Researcher: The target is an XAC2610-related protein from Flavobacterium, and the binder is an antibody Fv, numbered sequentially along each chain.

Target sequence: MKIAILYILILFSANCFSQKNIEFYQKDQTKIKINLPKDSEKLEVQTSKNNKPQIILNIEISGSITGKESNIKIEDYNFDGYKDFSVYHTDDGMGVYRVYQIFIYNPANGLFKEAKIPSDSSPQCSEFCDVAINKKDKTFESTCRGAARWHTDRWKFNKNNKLTLLKSKSE

Starting design: VH: QVQLKESGPGLVAPSQSLSITCTVSGFSVDDVGVNWVRQPPEKGLEWLGMISGEGDTAYNSALKSRLSITKDNSKSQVFLKMNSLQTDDTARYYCAMVIERKGFEYWGQGTLVTVSA VL: NIMMTQSPSSLAVSAGEKVTMSCKSSQSLLLKYLGINLLAWYQQKPGQSPKLLIYWASTRYSGVPDRFTGSGSGTDFTLTINSVQTEDLAVYYCHQLRGKYTFGGGTKLEIK

The two are predicted to dock like this:
């Protein structure tokens, strides 16, 4: 009796941890499962195309002073018709924009690769912020707050699937 | 032209509540987070809490039961309330802002609050 | 909460001397994705509000003289003043931005 009660309490405590679990299909019917445990700096991607899960390290989660959880967004960021994803959390300074890490799907191997800001670019935002796609132009914008102004960087993947900064403005 | 200015009561009796106002110019309080930091005389800095541009709050865990941070966007003001004051709450109270996770770039002049009978 | 420990608590030097002071955190302040440390240094002169001196552990804030250098990574950080000037009389604080904000206890710098 007393041992069984202790087991039930332990099980309830274990089930209180939240995590993100997202499932979707690519246009080629490859099944994708993404698992990001709460407050984890690593993310697991399972795909029906591969036997082993992909482990993605260095997920940024430690910027939220208010304790808000990271979220996953499914988008086609390079406009190749395959679904990509991003992980985002609220900026822990001003709390008025989300900070994004963007992961691009490679249909040849079923793996995701992080799109990082190129070292030879000069964006106004030091990271991807409040990312929004523009389907007409096949671009995405990154908008952050710096000093007394809002900054917007417009990005596009070129023909070689390289990220290019098209334009920056501050207002 | 960014300015933060604190205004408070100066002298408060023990067991009473403290209310301090931070008036912000040069930024909209919808666009920035505002932090409260205090410094007792001849002592170090203690972060009290913050309110984000979107209205989310966080508090120093040791003080959270006594603190409330709110804002009025139309007046460009952020409010600190602290309950159950004691003499060791005597400090200079600052509001300050973080941009791009650099640190507190902007500080008010601070307002001295003395808790004494 | 991330605890911040500064040492020494005070020191006195002659003008022109080199000064170093330590700041240690109970947890890593490294933001691995960007390769930056979320650590700031402040200077507080008598009767003044604190002023941002160094951010991201090693980047000087606008207007800060070259004699101020921040270094370190992870949990161990150092502020160096290569040739102390009389106007550097202040208390210096470190501040972590990795979690709910905490400050070091301060290092008081006096000029002999």
């Amino acid at each position: 009796m007393k041992i069984a009660i202790l087991y039930i309490l332990i099980l309830f405590s274990a089930n209180c941890f939240s995590q993100k679990n997202i499932e979707f299909y690519q246009k080629d019917q490859t099944k994708i499962k993404i698992n990001l445990p709460k407050d984890s700096e690593k993310l697991e991607v399972q795909t029906s195309k591969n036997n082993k899960p992909q482990i993605i390290l260095n997920i940024e989660i430690s910027g939220s002073i208010t304790g808000k959880e990271s979220n996953i967004k499914i988008e086609d960021y390079n406009f190749d018709g395959y679904k990509d994803f991003s992980v985002y959390h609220t900026d822990d300074g001003m709390g008025v924009y989300r900070v994004y890490q963007i992961f691009i799907y490679n249909p040849a191997n079923g793996l995701f690769k992080e799109a990082k800001i190129p070292s030879d670019s000069s964006p106004q935002c030091s990271e991807f912020c409040d990312v929004a796609i523009n389907k007409k132009d096949k671009t995405f914008e990154s908008t952050c707050r710096g000093a007394a102004r809002w900054h917007t960087d417009r990005w596009k993947f070129n023909k070689n699937n390289k990220l290019t900064l098209l334009k920056s403005k501050s207002e | 032209q960014v300015q933060l200015k604190e205004s408070g009561p100066g002298l408060v009796a023990p067991s009473q509540s403290l209310s301090i106002t931070c008036t912000v110019s040069g930024f909209s309080v919808d666009d920035v987070g505002v932090n409260w930091v205090r410094q007792p005389p001849e002592k170090g800095l203690e972060w009290l809490g913050m309110i984000s541009g979107e209205g989310d709050t966080a508090y120093n865990s040791a003080l959270k039961s006594r603190l409330s941070i709110t804002k009025d966007n139309s007046k460009s003001q952020v409010f600190l309330k602290m309950n159950s004051l004691q003499t060791d709450d005597t400090a200079r109270y600052y509001c300050a802002m973080v941009i791009e996770r650099k640190g507190f770039e902007y500080w008010g002049q601070g307002t001295l609050v003395t808790v004494s009978a | 909460n991330i605890m911040m420990t500064q040492s020494p608590s005070s020191l006195a030097v002659s003008a022109g001397e080199k000064v170093t002071m330590s700041c240690k955190s109970s947890q890593s302040l490294l933001l691995k994705y960007l390769g930056i440390n979320l650590l700031a240094w402040y200077q507080q002169k008598p009767g003044q509000s604190p002023k941002l001196l160094i951010y991201w552990a090693s980047t000087r804030y606008s207007g800060v003289p070259d004699r101020f250098t921040g270094s370190g990574s992870g949990t161990d950080f150092t502020l160096t003043i290569n040739s102390v000037q009389t106007e550097d009389l202040a208390v210096y604080y470190c501040h972590q931005l990795r979690g709910k904000y905490t400050f070091g206890g301060g290092t008081k710098l006096e000029i002999k």

What is the site like?

Modeller: The target offers a short helix carrying M94, a loop with I65, T66 and K68, acidic residues including E60, D91, E114 and E127, and a stretch from R145 to W150. Every structure and every verdict on binding here is computed, not measured.

Researcher: How does a variant with VH V32->I, VL R98->L and VL Y101->W fare?

Modeller: It scores below the starting design, which remains the parent. In CDR-L3, VL R98 forms salt bridges with target E41 and E60, which leucine cannot make. VL W101 keeps the contact with target I65 and adds D92, while VH I32 rests on target M94 as valine does. The lost bridges may be responsible, but no edit is isolated.

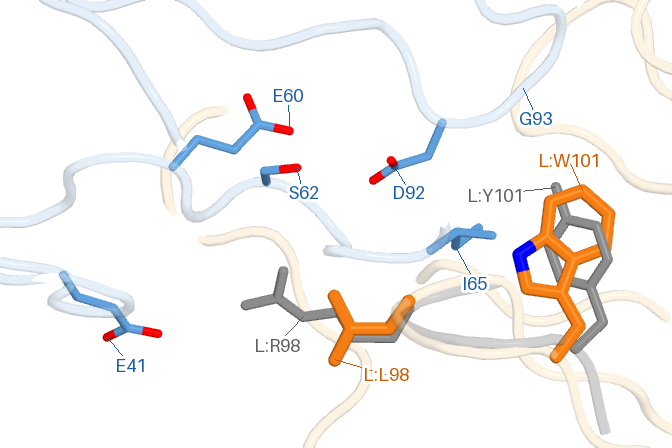
VL Y101->W and VL R98->L near target E41, E60, I65 and D92, with old side chains gray, new ones orange and target residues blue. Dashes in these pictures mark polar contacts in a single prediction; the text goes by what most predictions agree on, which may be fewer bonds.

Researcher: What about VH G33->R, VH G53->D and VH D56->Y?

Modeller: That variant scores far below the parent. The glycines, in CDR-H1 and CDR-H2, both make backbone hydrogen bonds with target M94, and VH D56 pairs with target K68. The variant cannot be placed reliably, so it is only an inference that larger side chains obstruct this close backbone approach.

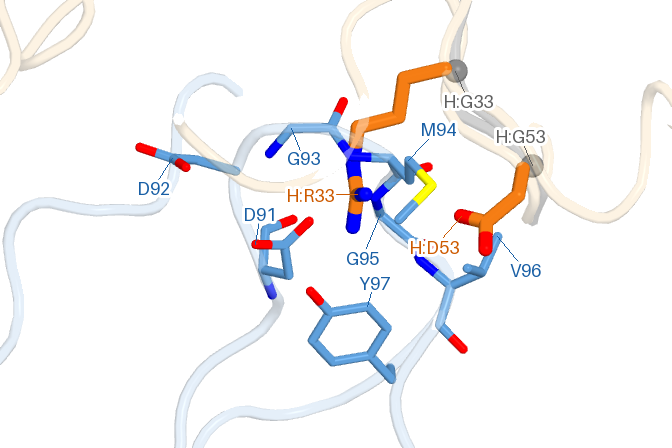
VH G33->R and VH G53->D, laid onto the parent's pose beside target G93, M94 and G95.

Researcher: And VH D31->R alone?

Modeller: It scores level with the parent and is not kept. This CDR-H1 position trades a salt bridge with target R145 for a backbone hydrogen bond to it, and still lies against target W150. Negative charge appears dispensable here.

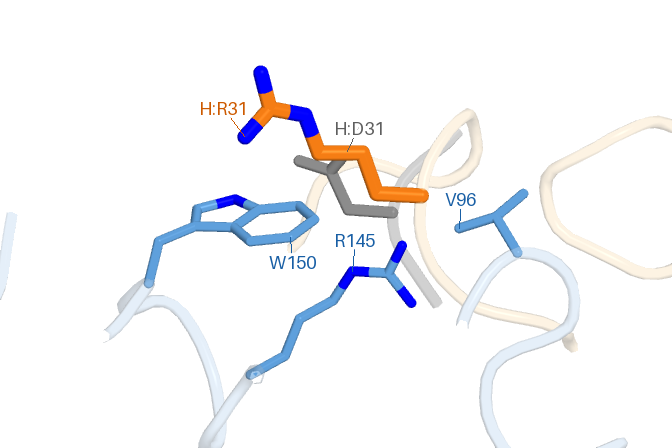
VH D31->R beside target R145 and W150.

Researcher: What happens with VH E100->L, VL Y33->K and VL L34->E?

Modeller: The score falls far below the parent's. In the parent's CDR-L1, VL Y33 lies against target E60 and Q101, and VL L34 against target E127, while VH E100 in CDR-H3 only grazes the target. A glutamate facing target E127 could be repelled, but with three edits and no trustworthy pose, the cause stays open.

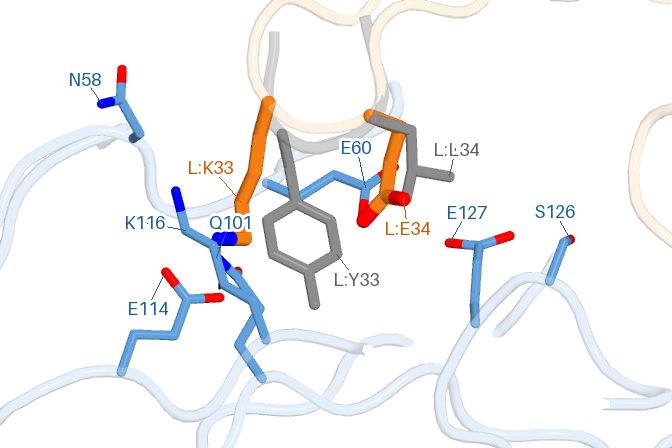
VL Y33->K and VL L34->E with target E60, Q101 and E127.

Researcher: How about VH D30->R, VH E54->Q and VL L97->F?

Modeller: Together they score about the same as the parent, which stays. In CDR-H2, VH E54 gives up its salt bridge with target R98, but glutamine hydrogen-bonds to target K68 and the G95 backbone, perhaps compensating. The other two positions have little or no target contact before or after.

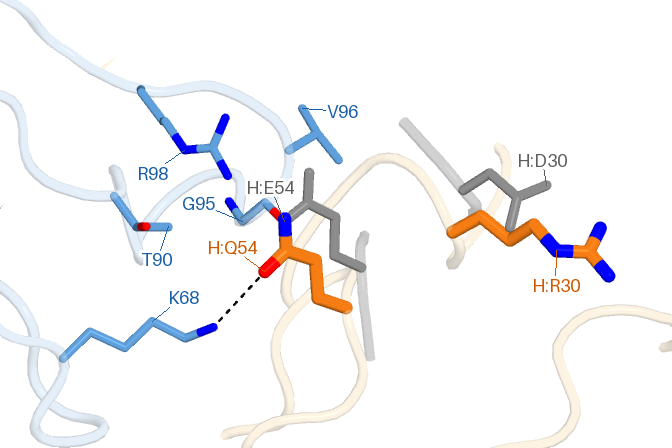
VH E54->Q and VH D30->R near target K68, G95, V96 and R98.

Researcher: What do VH G33->A, VH I99->G and VL L34->R do?

Modeller: This variant scores above the parent and replaces it. Where leucine only rests against target E127, VL R34 adds a salt bridge and also reaches target E60. VH A33 sits against target M94, while VH G99 in CDR-H3 sheds most of isoleucine's contact with target M94, G146 and A147. Matching an acidic patch with positive charge is a plausible reason, though the edits share the credit.

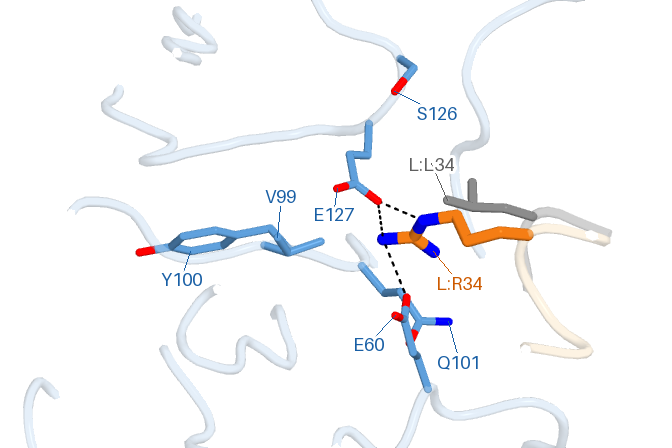
VL L34->R beside target E60 and E127.

Researcher: From that parent, what about VH E54->A?

Modeller: It scores far below. Alanine loses the salt bridge with target R98 and only brushes target G95 and V96. Since the earlier variant with glutamine holds level without that bridge, the position seems to need a longer polar side chain, not necessarily a charged one.

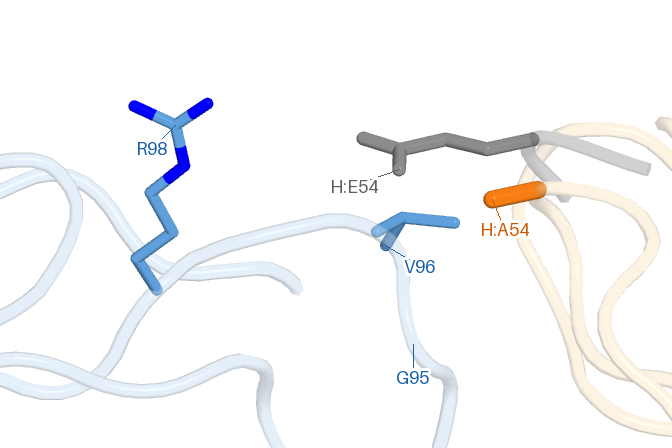
VH E54->A with target G95, V96 and R98.

Researcher: And VL K100->M, in CDR-L3?

Modeller: Methionine scores below the parent's lysine. Both lie against target I65, so the contacts do not explain the drop.

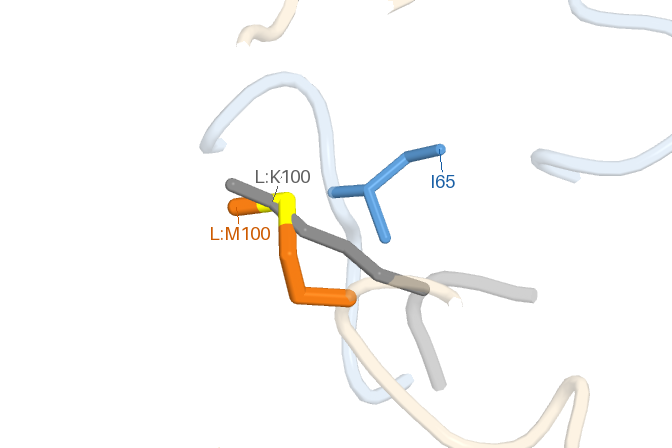
VL K100->M beside target I65.

Researcher: What if VH D31->R is combined with VL Y33->R and VL R98->Y?

Modeller: The combination scores above the parent, and all three edits carry forward. VL Y33 hydrogen-bonds to target E114, whereas arginine forms salt bridges with target E60, E114 and E127 and keeps the contact with Q101. VL R98 hardly engages the target in this parent, and its replacement tyrosine settles against target S62. VH R31 keeps target W150 but loses the R145 bridge. That edit is neutral alone in an earlier parent, so I suspect the VL edits, especially the arginine among the glutamates.

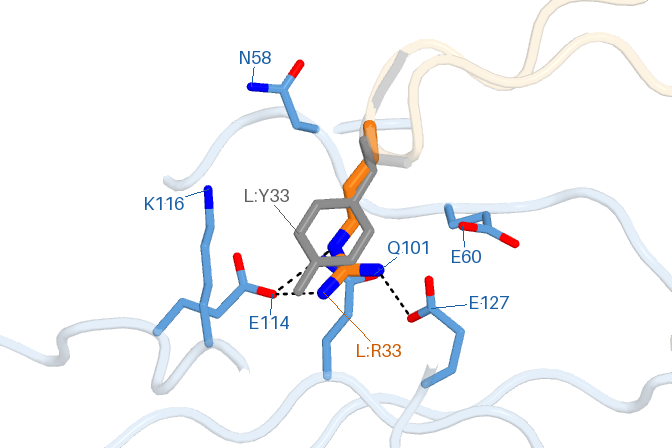
VL Y33->R with target E60, Q101, E114 and E127.

Researcher: How does a variant with VH A33->F, VH E105->H and VL R33->N compare?

Modeller: It scores far below the parent, and its pose is too uncertain to read. Asparagine lacks the charge behind the salt bridges of VL R33, and phenylalanine may crowd the spot where VH A33 makes a backbone hydrogen bond with target M94. VH E105 in CDR-H3 only skims target A147. Any of the edits could contribute.

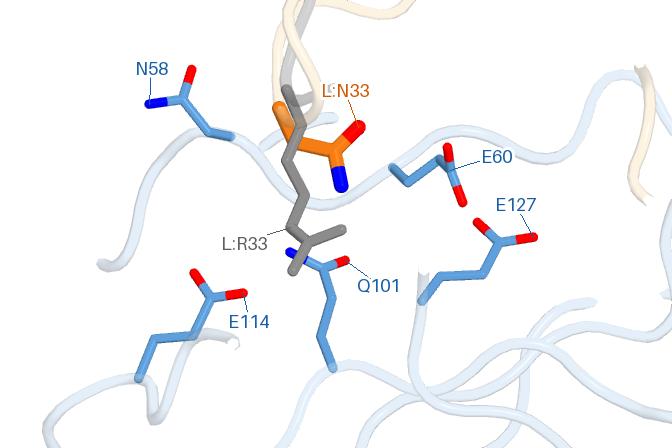
VL R33->N with target E60, E114 and E127.

Researcher: What about VH R101->H, in CDR-H3?

Modeller: Histidine scores above arginine, making this the new parent. VH R101 hydrogen-bonds to target S62 and pairs with target D91. Histidine holds no lasting contact, and neighbouring VH K102 takes over the D91 salt bridge. The gain belongs to this edit, possibly because the loop sits more comfortably with lysine supplying the charge.

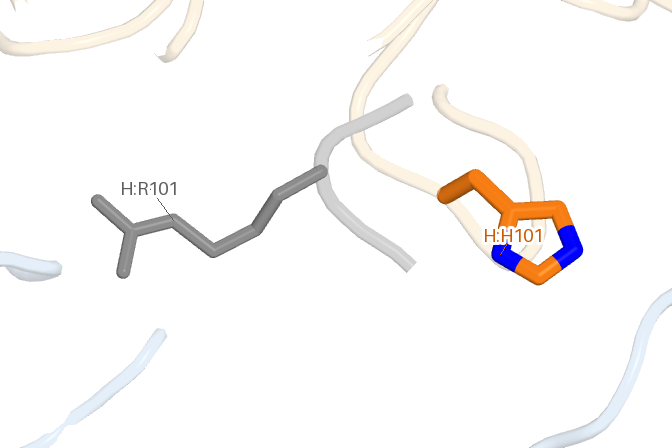
VH R101->H, with the old binder laid onto the new pose and no target residue near enough to draw.

Researcher: And VL Y101->V?

Modeller: That scores below the parent. Tyrosine lies against target I65, which the shorter valine no longer holds, and VL R33 also loses its bridge to target E127. The ring's reach probably helps seat CDR-L3, although the earlier variant containing tryptophan shows that keeping a ring is no guarantee.

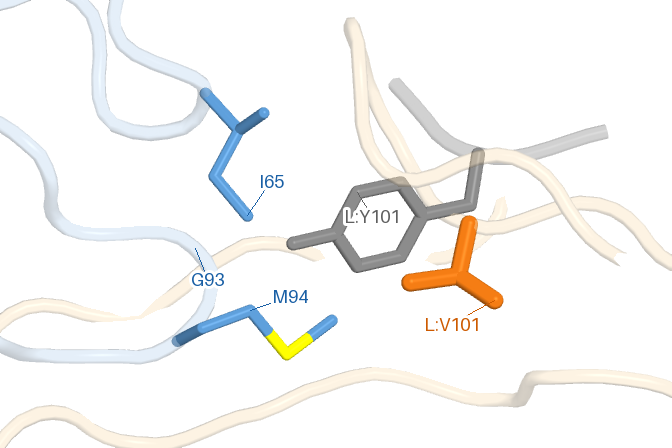
VL Y101->V near target I65, G93 and M94.

Researcher: What does VH A58->L do?

Modeller: It puts the score far below the parent's. This CDR-H2 alanine sits against target T66. Leucine meets target I65 instead, and VL R34 loses its salt bridge with target E60. The extra bulk may shift the Fv enough to disturb contacts on the other chain.

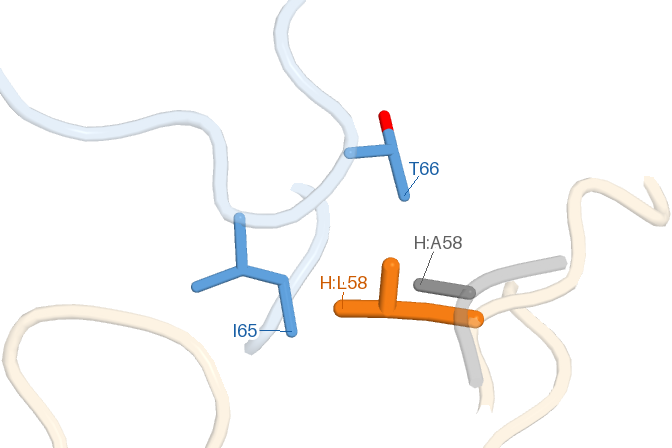
VH A58->L beside target I65 and T66.

Researcher: And VL K100->P?

Modeller: Its score is on a par with the parent's, so lysine stays. Both residues only graze target I65. Proline's tolerance suggests that charge is not required here in this parent, and leaves the methionine result unexplained.

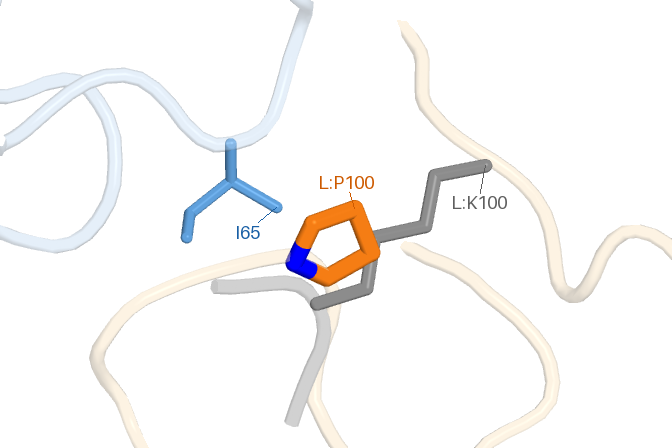
VL K100->P beside target I65.

Researcher: Which design is best overall?

Modeller: The one carrying VH D31->R, G33->A, I99->G and R101->H, with VL Y33->R, L34->R and R98->Y. It scores far above the start, and its predicted interface is moderately confident.

Its sequence: VH: QVQLKESGPGLVAPSQSLSITCTVSGFSVDRVAVNWVRQPPEKGLEWLGMISGEGDTAYNSALKSRLSITKDNSKSQVFLKMNSLQTDDTARYYCAMVGEHKGFEYWGQGTLVTVSA VL: NIMMTQSPSSLAVSAGEKVTMSCKSSQSLLLKRRGINLLAWYQQKPGQSPKLLIYWASTRYSGVPDRFTGSGSGTDFTLTINSVQTEDLAVYYCHQLYGKYTFGGGTKLEIK

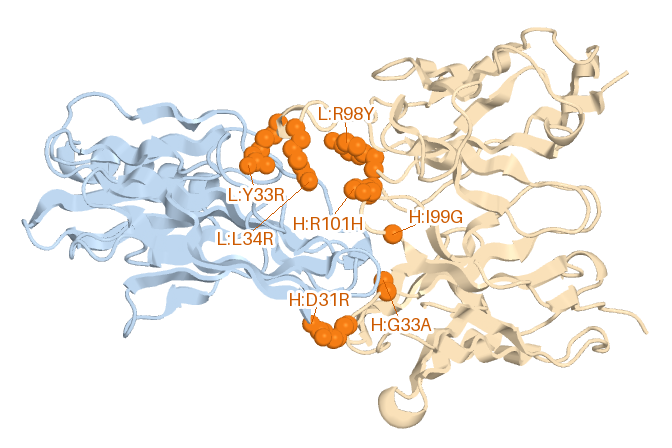
The whole final complex, with the target pale blue, the binder pale orange and side chains that differ from the start as orange spheres.

Researcher: So what does this target want from a binder?

Modeller: The predictions favor positive charge facing its acidic residues: arginines at VL 33 and 34 for target E60, E114 and E127, and VH K102 for target D91, with histidine beside it at VH 101. Both arginines arrive with other edits, so their individual value is inferred.

Around target I65, T66 and K68, the favored design has tyrosine at VL 101, a small residue at VH 58 and aspartate at VH 56. It also keeps a long polar side chain at VH 54, while VH F27 and R31 cover target R145 and W150.

The predictions argue against bulk at VH 58, trimming VH 54 or VL 101, and methionine at VL 100. Less certainly, they disfavor an acid at VL 34 and large side chains at VH 33 and 53, where the binder's backbone comes close to target M94.